# Side-chain edits in a minibinder against a DUF86 domain-containing protein

The site on this DUF86 domain-containing protein from Actinomycetes posed a mixed chemical problem: aliphatic side chains, spread over helices and loops, lay alongside exposed backbone and charged residues. Covering such a surface can bury nonpolar groups favorably, but it also takes water away from polar ones. The binder was a helical minibinder of 90 residues. All structures and binding effects described here were inferred by computation, and none was measured.

Target sequence: MKLDTASRRRIEVFELRLRIELATIEAYHRVCQPESPLLYINNVPGRISIVIGLVPPEEVTEAAGLVRLVRHVYGRASDILHGRSSMLDAPDVIIDEWRSIVERLEDLTGVRSNASSR

Starting binder sequence: SNREKIARLIKKFFEKHKVPDQIQAVILAFAFRPGVTPEKVEQTLYILYKNGFLSEEFQKEENLEKLIKFVAALVEQKKNVNEEEIEKLI

Folding the sequences together gives this model.
């Protein structure tokens, strides 16, 4: 059972990291369109801050907090997937927190999260 | 158009100064906001360069929020940010 549980968690960690990547690509296009090809940032941790461009000035501080959380999740997920950290460092409660952070990012960027649940 | 001028200004600047990716993202986040002019962007880039905000030090988590707030303030200013205003933000 633990191997099945660890495999399921590892797949979810991979999916959460991919969702971050896709949301930041969407954010980049929304902020820099049509200039996107000229200024694209390939480094995912580096480009996460682009989402700040999607919020009004009064929400910048809150969005900066989210950027910090998303960068943390991406880094921890990457460490697990590259074998630098163990899946034992990502129990279900931690993955639940990561999922919530990723959903906040997706809501901000307009990328669909759980909206299709009807 | 202003957006095209801004994009070319930024691209040339990033290539010349090897600006770290996270700092590039913060600059881009504000450069295309409504009302921002190429002149304001050029001014902001100069201030960031002159005051050392383009270094790896500002890639650290603890400095990210400071960088974001500083760039936001510079973009909203109609005049040059003086040293007193810089220290207030730092």

In the starting model, binder helix 2 lay against target residues including Leu39, Ile41, Ile50 and Ile52. Binder helix 1 reached target Val31, Leu38 and Leu39, while helix 4 met target Ile52 and Arg68. Each mutant was made by editing the best design so far and was compared with it.

(1) Editing arginine 3 to lysine and alanine 7 to serine left predicted binding about the same. In binder helix 1, Arg3 had hydrogen-bonded to the backbone of target Val31, whereas Lys3 bonded to target Gln33. Ser7, like the alanine, only grazed target Leu39. Elsewhere, binder Glu61 lost its salt bridge with target Arg68. One cationic hydrogen-bond donor apparently stood in for another, and the starting design was retained.

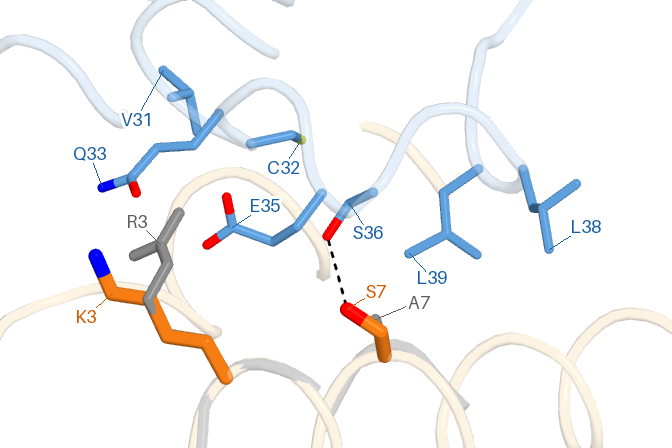
Arginine 3 to lysine and alanine 7 to serine near target Val31, Gln33 and Leu39, with old side chains in gray, new ones in orange and target residues in blue. Dashes in these pictures mark polar contacts in a single prediction; a bond that most other predictions lack is treated as absent in the text.

(2) With glutamate 61 to leucine, the modelled interface neither improved nor deteriorated appreciably. Glu61, in binder helix 4, had rested against target Arg68 and formed a salt bridge with it. Leu61 gave up the charge pair but touched both Arg68 and Arg71 of the target. Nonpolar contact with these long side chains may have offset the loss. The edit was not kept.

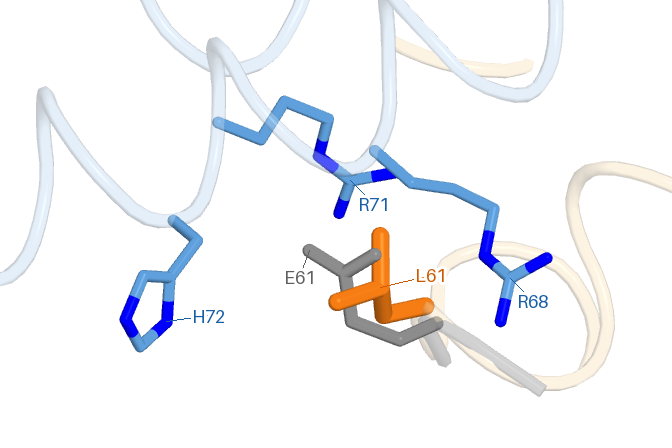
Glutamate 61 to leucine, with target Arg68, Arg71 and His72.

(3) The mutant combining arginine 3 to lysine with glutamine 22 to aspartate was predicted to bind about as well as the starting design. In binder helix 2, Asp22 replaced the glutamine's hydrogen bond to target Arg71 with a salt bridge. Lys3 lacked the bond to the backbone of target Val31 and only brushed target Gln33 and Glu35. The two effects may have cancelled, or both may have been small. Neither edit was adopted.

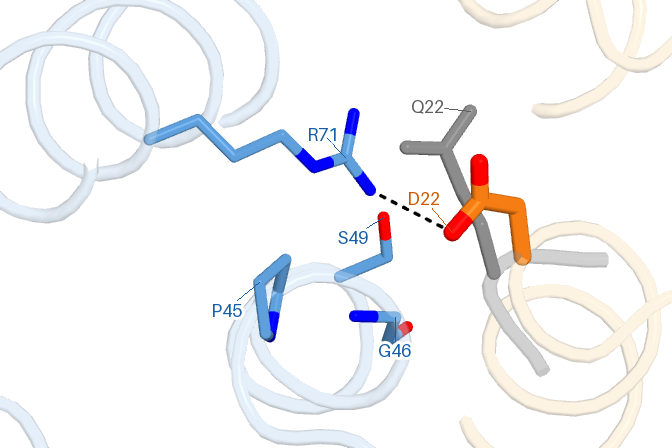
Glutamine 22 to aspartate, with target Pro45, Gly46, Ser49 and Arg71.

(4) The modelled interface improved on editing leucine 28 to isoleucine. This helix 2 residue kept its contacts with target Cys32 and Leu39 and added target Ile50. Isoleucine is the same size as leucine but branches nearer the backbone, a shape that probably fitted this hydrophobic patch more closely. The gain came even though binder Asp21 lost contact with target Asn43 and binder Glu61 lost its salt bridge with target Arg68. This mutant became the best design so far.

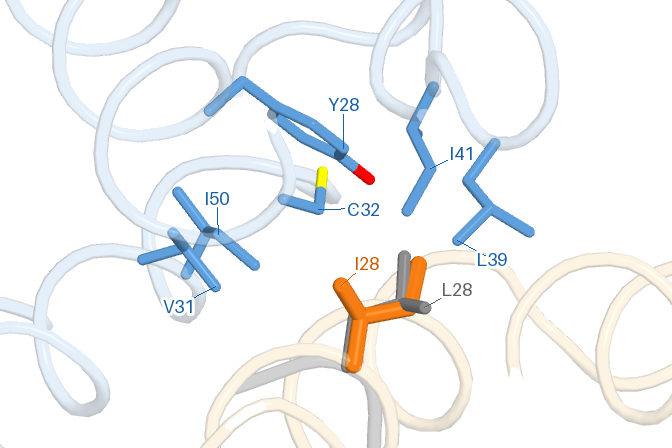
Leucine 28 to isoleucine, among target Cys32, Leu39, Ile41 and Ile50.

(5) Glutamine 22 to leucine, together with phenylalanine 30 to leucine, gave a mutant predicted to bind far worse. Gln22 had touched target Gly46 and hydrogen-bonded to target Arg71, but Leu22 met only target Pro45. Further along helix 2, Leu30 kept target Ile52 but lost Val60. Other contacts rearranged, with binder Ile28, for example, exchanging target Cys32 for Ile41. Losing a polar bond and aromatic bulk together may explain the decline, although this mutant could not separate the two. Both edits were discarded.

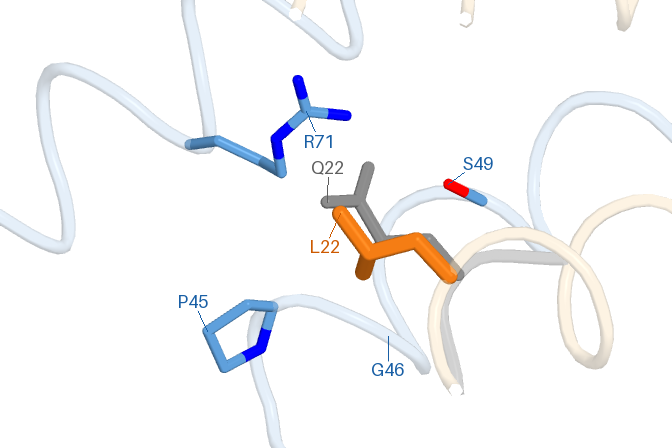
Glutamine 22 to leucine, with target Pro45, Gly46, Ser49 and Arg71.

(6) After the edit of glutamine 22 to arginine, the design was predicted to bind better. Arg22 lay against target Arg71, bringing two positive charges close, in place of the glutamine's hydrogen bond to that residue and its contact with target Gly46. Binder Ala25 also lost contact with target Ser49. Arginines can stack despite their like charges, but these contacts did not clearly explain the gain. Arg22 was carried forward with Ile28.

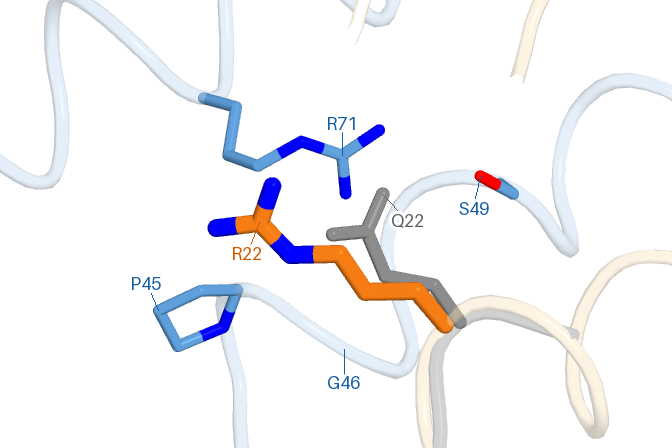
Glutamine 22 to arginine, with target Pro45, Gly46, Ser49 and Arg71.

(7) Glutamate 76 to isoleucine made no appreciable difference to predicted binding. Both side chains, in binder helix 4, rested on target Pro57, and binder Arg33 gained a contact with target Gly53. The proline ring seemed about as well served by the methylene groups of glutamate as by a fully nonpolar side chain. Glu76 stayed.

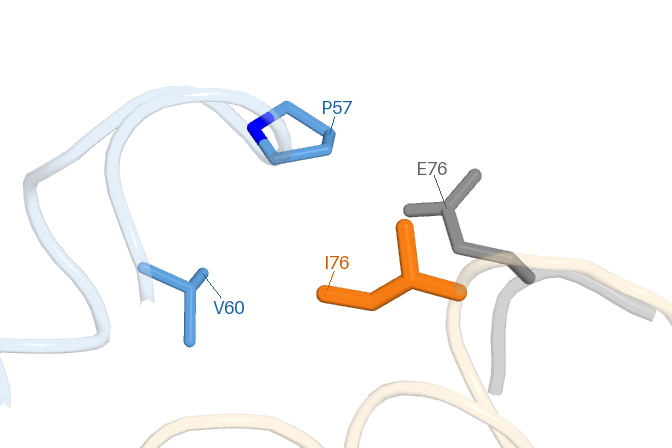
Glutamate 76 to isoleucine, beside target Pro57 and Val60.

(8) The modelled interface deteriorated with arginine 33 to tryptophan. From the loop after binder helix 2, Arg33 had hydrogen-bonded to the backbone of target Ile52 and Val55. Trp33 kept the bond to Val55 and covered target Gly53, Pro57 and Val60. An indole has a single NH donor, whereas a guanidinium group can span neighboring carbonyls, and the added packing apparently did not make up for the exchange. The edit was rejected.

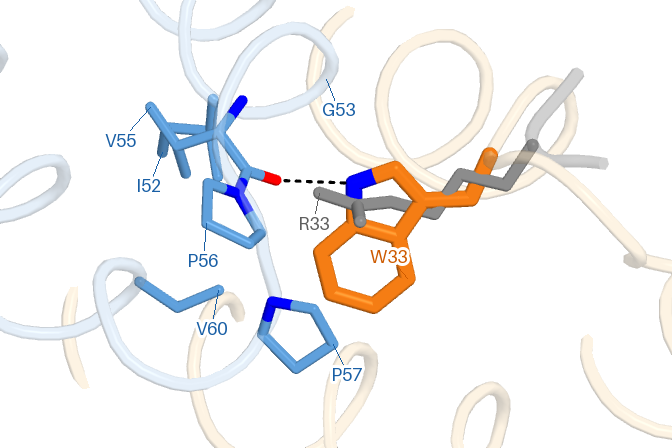
Arginine 33 to tryptophan, with target Ile52, Gly53, Val55, Pro57 and Val60.

(9) A mutant carrying isoleucine 28 to glutamate and glutamate 61 to aspartate was predicted to bind far worse. It could not be placed reliably on the target, so its contacts were unknown. In the best design so far, Ile28 sat among target Cys32, Leu39, Ile41 and Ile50, while Glu61 touched target Arg68 and formed a salt bridge with target Arg71. Burying a carboxylate in the hydrophobic patch was a plausible cause, but the shorter reach of Asp61 could also have contributed. Neither edit was kept.

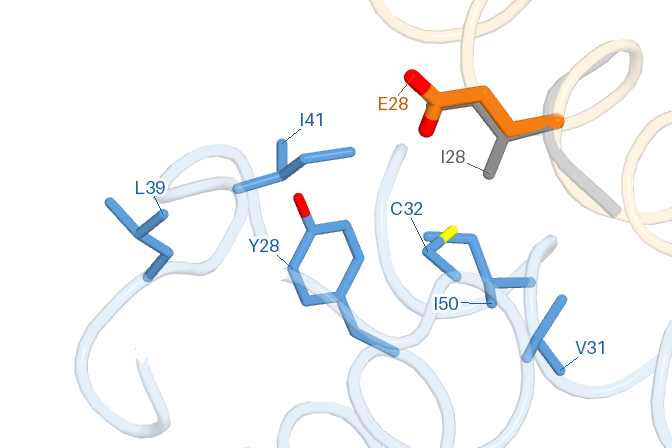
Isoleucine 28 to glutamate, with target Cys32, Leu39, Ile41 and Ile50.

(10) Editing glutamate 61 to arginine caused the modelled interface to deteriorate. The glutamate's contacts with target Arg68 and Arg71, including the salt bridge, disappeared, and Arg61 found no stable partner, although binder Arg22 gained a contact with target Gly46. Since leucine had been tolerated here in the starting design, repulsion and lost packing seemed likelier causes than the missing salt bridge alone. Glu61 was retained.

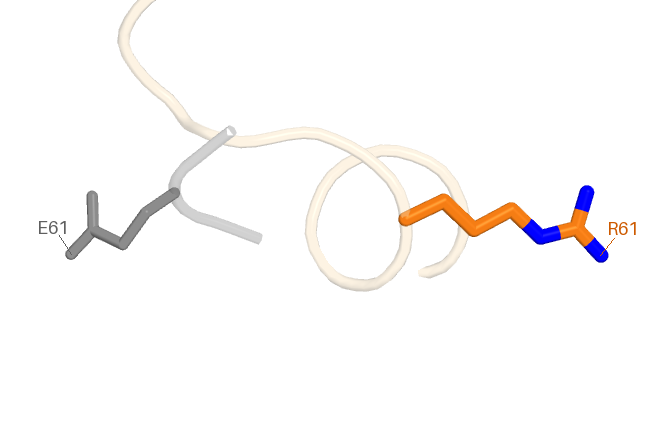
Glutamate 61 to arginine, with the old binder laid onto the new pose and no target residue close enough to draw.

(11) The arginine 22 to leucine mutant was predicted to bind worse. Leu22 touched target Gly46 and Arg71 and removed the close approach of like charges, while binder Ala25 lost contact with target Arg47. Relieving the apparent repulsion thus brought no net benefit, which suggested that this position beside a charged residue suited a polar side chain better than a hydrocarbon. Arg22 remained.

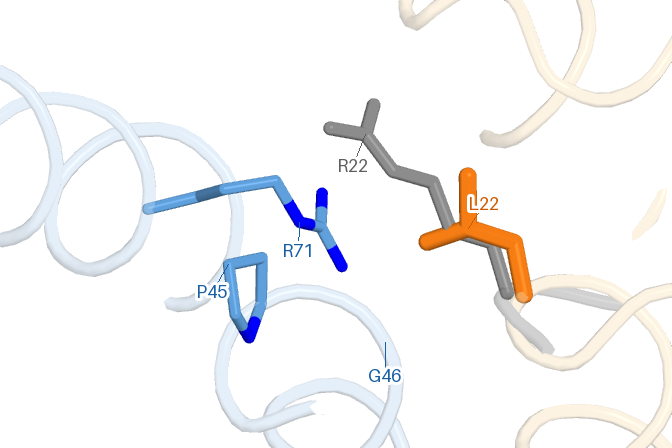
Arginine 22 to leucine, near target Pro45, Gly46 and Arg71.

(12) With alanine 25 to threonine and phenylalanine 32 to valine, the modelled interface deteriorated sharply. Thr25, in helix 2, kept the alanine's contacts with target Arg47 and Ile50, added target Ser49 and hydrogen-bonded to the backbone of target Gly46. In the following binder loop, Val32 reached only target Val31, whereas the phenyl ring had covered target Cys32 and Leu39. Lost hydrophobic cover, crowding at position 25, or both may have outweighed the new contacts. The pair was dropped.

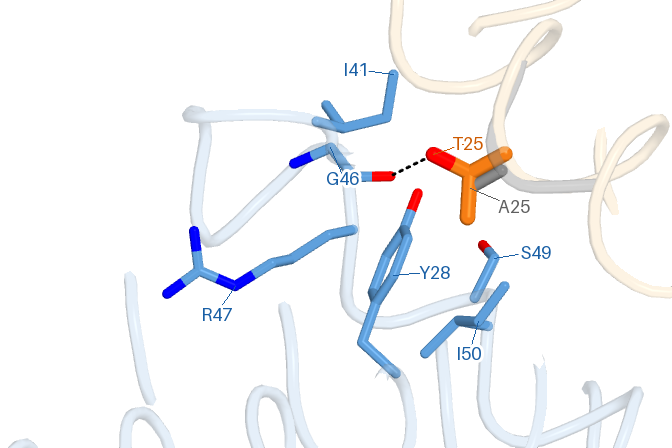
Alanine 25 to threonine, with target Gly46, Arg47, Ser49 and Ile50.

(13) Alanine 25 to glycine, paired with alanine 72 to serine, improved the modelled interface. Ala25 had packed against target Arg47 and Ile50, whereas Gly25 only skimmed target Gly46, Ser49 and Ile50. Binder Arg22, however, gained a backbone hydrogen bond to target Ser49, perhaps because removing the methyl group let helix 2 settle closer. In helix 4, Ser72 lightly touched target Val60, where alanine had made no lasting contact. Neither edit was tested alone, and both entered the best design so far.

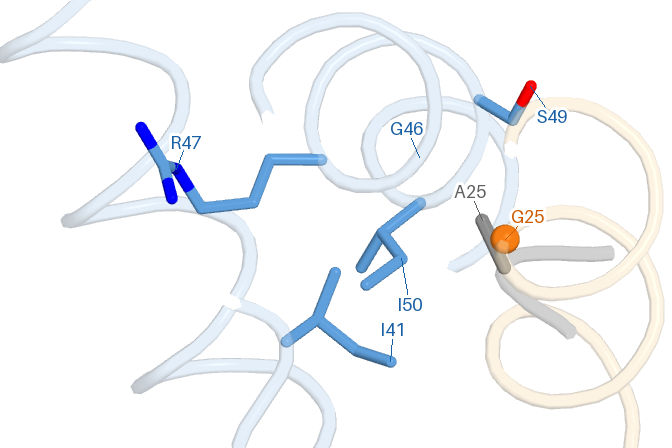
Alanine 25 to glycine, with target Gly46, Arg47, Ser49 and Ile50.

(14) Alanine 29 to glycine produced a design predicted to bind far worse. The alanine's methyl group, on helix 2, had nestled against target Ile50 and Ile52, but Gly29 made only glancing contact with target Val31, Ile50 and Gly53. The binder shifted: its Ala7, Arg22 and Ile28 lost target Glu35, Arg71 and Ile50, respectively, while new contacts formed elsewhere. The methyl probably helped to seat the helix, and glycine's flexibility may have added to the cost. Ala29 was kept.

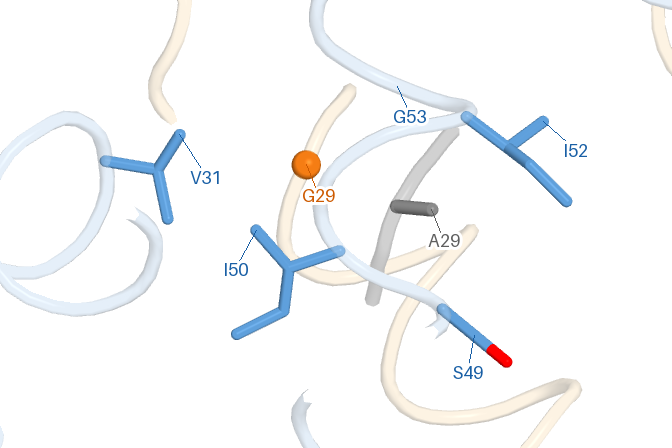
Alanine 29 to glycine, with target Val31, Ile50, Ile52 and Gly53.

(15) Predicted binding was essentially unchanged by glutamine 77 to phenylalanine. Neither side chain at this binder loop position made a persistent contact with the target, so the aromatic ring presumably had no target surface to cover. The edit was not carried forward.

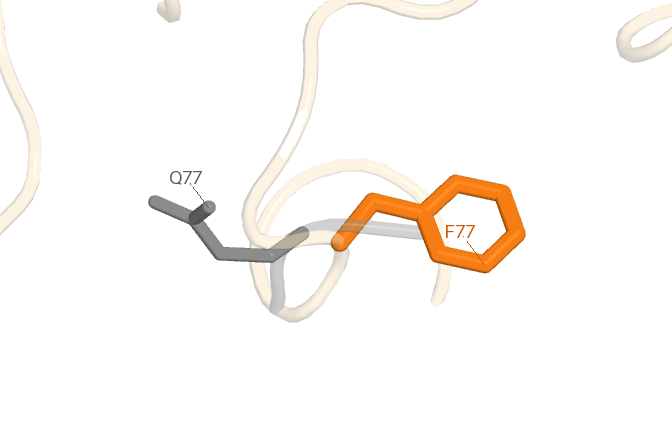
Glutamine 77 to phenylalanine, with no target residue near enough to be drawn.

(16) The combination of serine 1 to glycine and glycine 25 to phenylalanine was predicted to bind worse. At the binder's N terminus, only a faint contact with target Glu35 was lost. Phe25 reached target Tyr28, Ile41, Gly46 and Arg47, and binder Asp21 gained a hydrogen bond to target Asn43. However, binder Arg22 lost both its backbone bond to target Ser49 and its contact with target Arg71, and binder Ile28 lost target Ile41. The ring may have propped helix 2 away, though its effect was not isolated. Both edits were set aside.

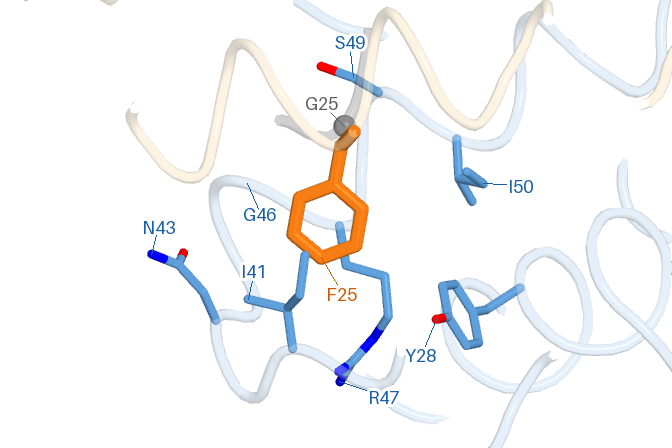
Glycine 25 to phenylalanine, among target Tyr28, Ile41, Gly46 and Arg47.

(17) The modelled interface held steady after glutamine 43 to glutamate. This residue in binder helix 3 had no stable target contact as either amide or acid, and the added charge was probably too remote to matter. The best design so far kept Gln43.

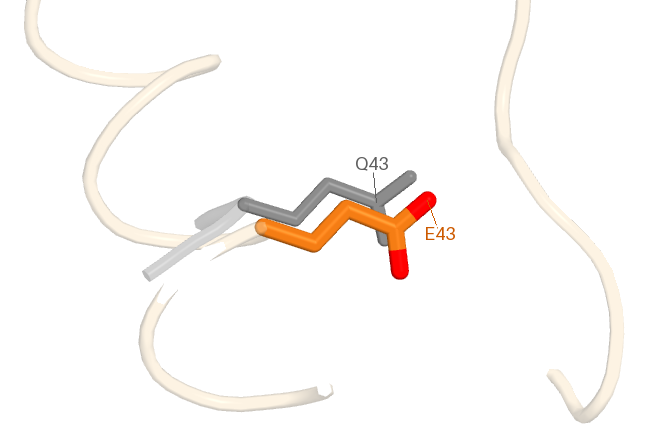
Glutamine 43 to glutamate, with no target residue within drawing range.

(18) The tyrosine 46 to glutamate mutant was predicted to bind about as well as the best design so far. Neither side chain engaged the target from this position in binder helix 3. Binder Ala7 lost its contact with target Glu35 at no evident cost. The edit was not adopted.

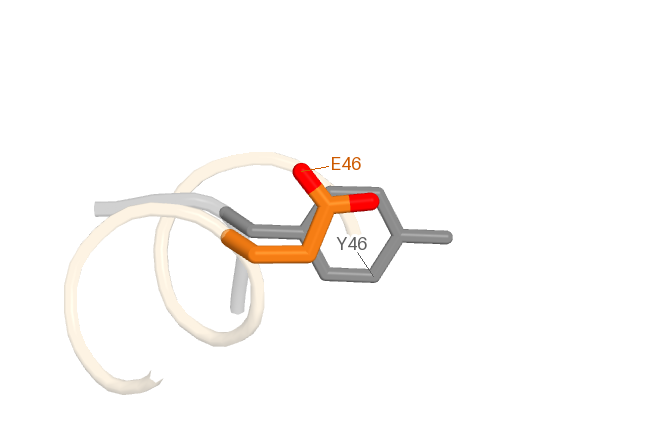
Tyrosine 46 to glutamate, with no target residue close enough to show.

(19) On its own, phenylalanine 30 to leucine left predicted binding about level. Leu30 kept target Ile52 and lost target Val60, while binder Val26 gained contact with Ile52. Binder Arg33 exchanged its hydrogen bonds to the backbone of target Ile52 and Val55 for contact with target Pro57, so new packing may have compensated. The result pointed to Leu22, or the combination, as the liability in mutant 5, although the surrounding design had since changed. Phe30 was retained.

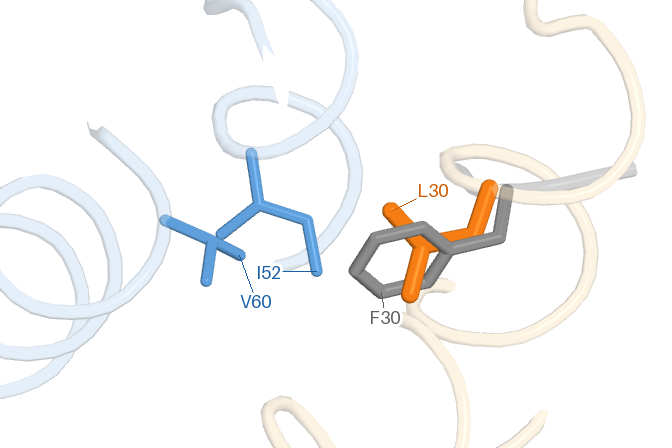
Phenylalanine 30 to leucine, beside target Ile52 and Val60.

The best design overall was mutant 13, which carried leucine 28 to isoleucine, glutamine 22 to arginine, alanine 25 to glycine and alanine 72 to serine. It was predicted to bind far better than the starting design, and its interface was modelled with confidence.

Final binder sequence: SNREKIARLIKKFFEKHKVPDRIQGVIIAFAFRPGVTPEKVEQTLYILYKNGFLSEEFQKEENLEKLIKFVSALVEQKKNVNEEEIEKLI

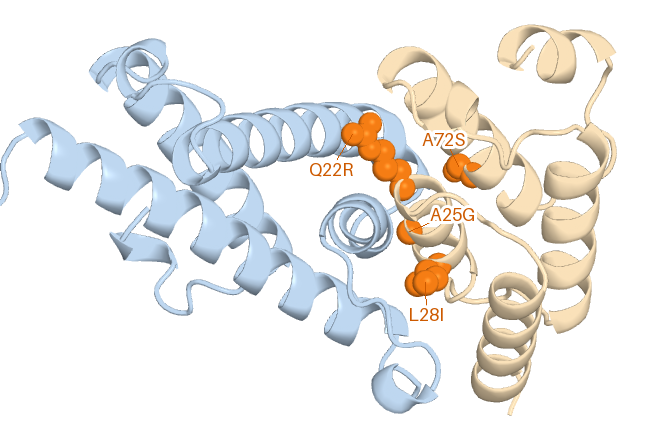
The whole final complex, with the target in pale blue, the binder in pale orange and the side chains that differ from the start as orange spheres.

Taken together, the predictions favored a close hydrophobic fit along binder helix 2 and the following loop. Binder Ile28 lay against target Leu39, Ile41 and Ile50, Ala29 against target Ile50 and Ile52, and Phe32 over target Cys32 and Leu39. Binder position 30 accepted either phenylalanine or leucine against target Ile52. The favored design had glycine at position 25, and mutants with threonine or phenylalanine there fared worse, though each of these edits came with a second one. Glycine at position 29, by contrast, was strongly disfavored.

Around this core, the predictions favored arginine at binder position 22, despite nearby target Arg71, and arginine over tryptophan at position 33, although its bonds to the target backbone appeared dispensable in one mutant. Binder position 61 accepted glutamate or leucine opposite target Arg68 and Arg71. The changes to avoid were leucine at 22, glycine at 29, tryptophan at 33 and arginine at 61, and, on the weaker evidence of paired edits, bulk at 25, a negative charge at 28 and a small side chain at 32. Edits at binder positions 43, 46 and 77, away from the interface, brought no predicted gain.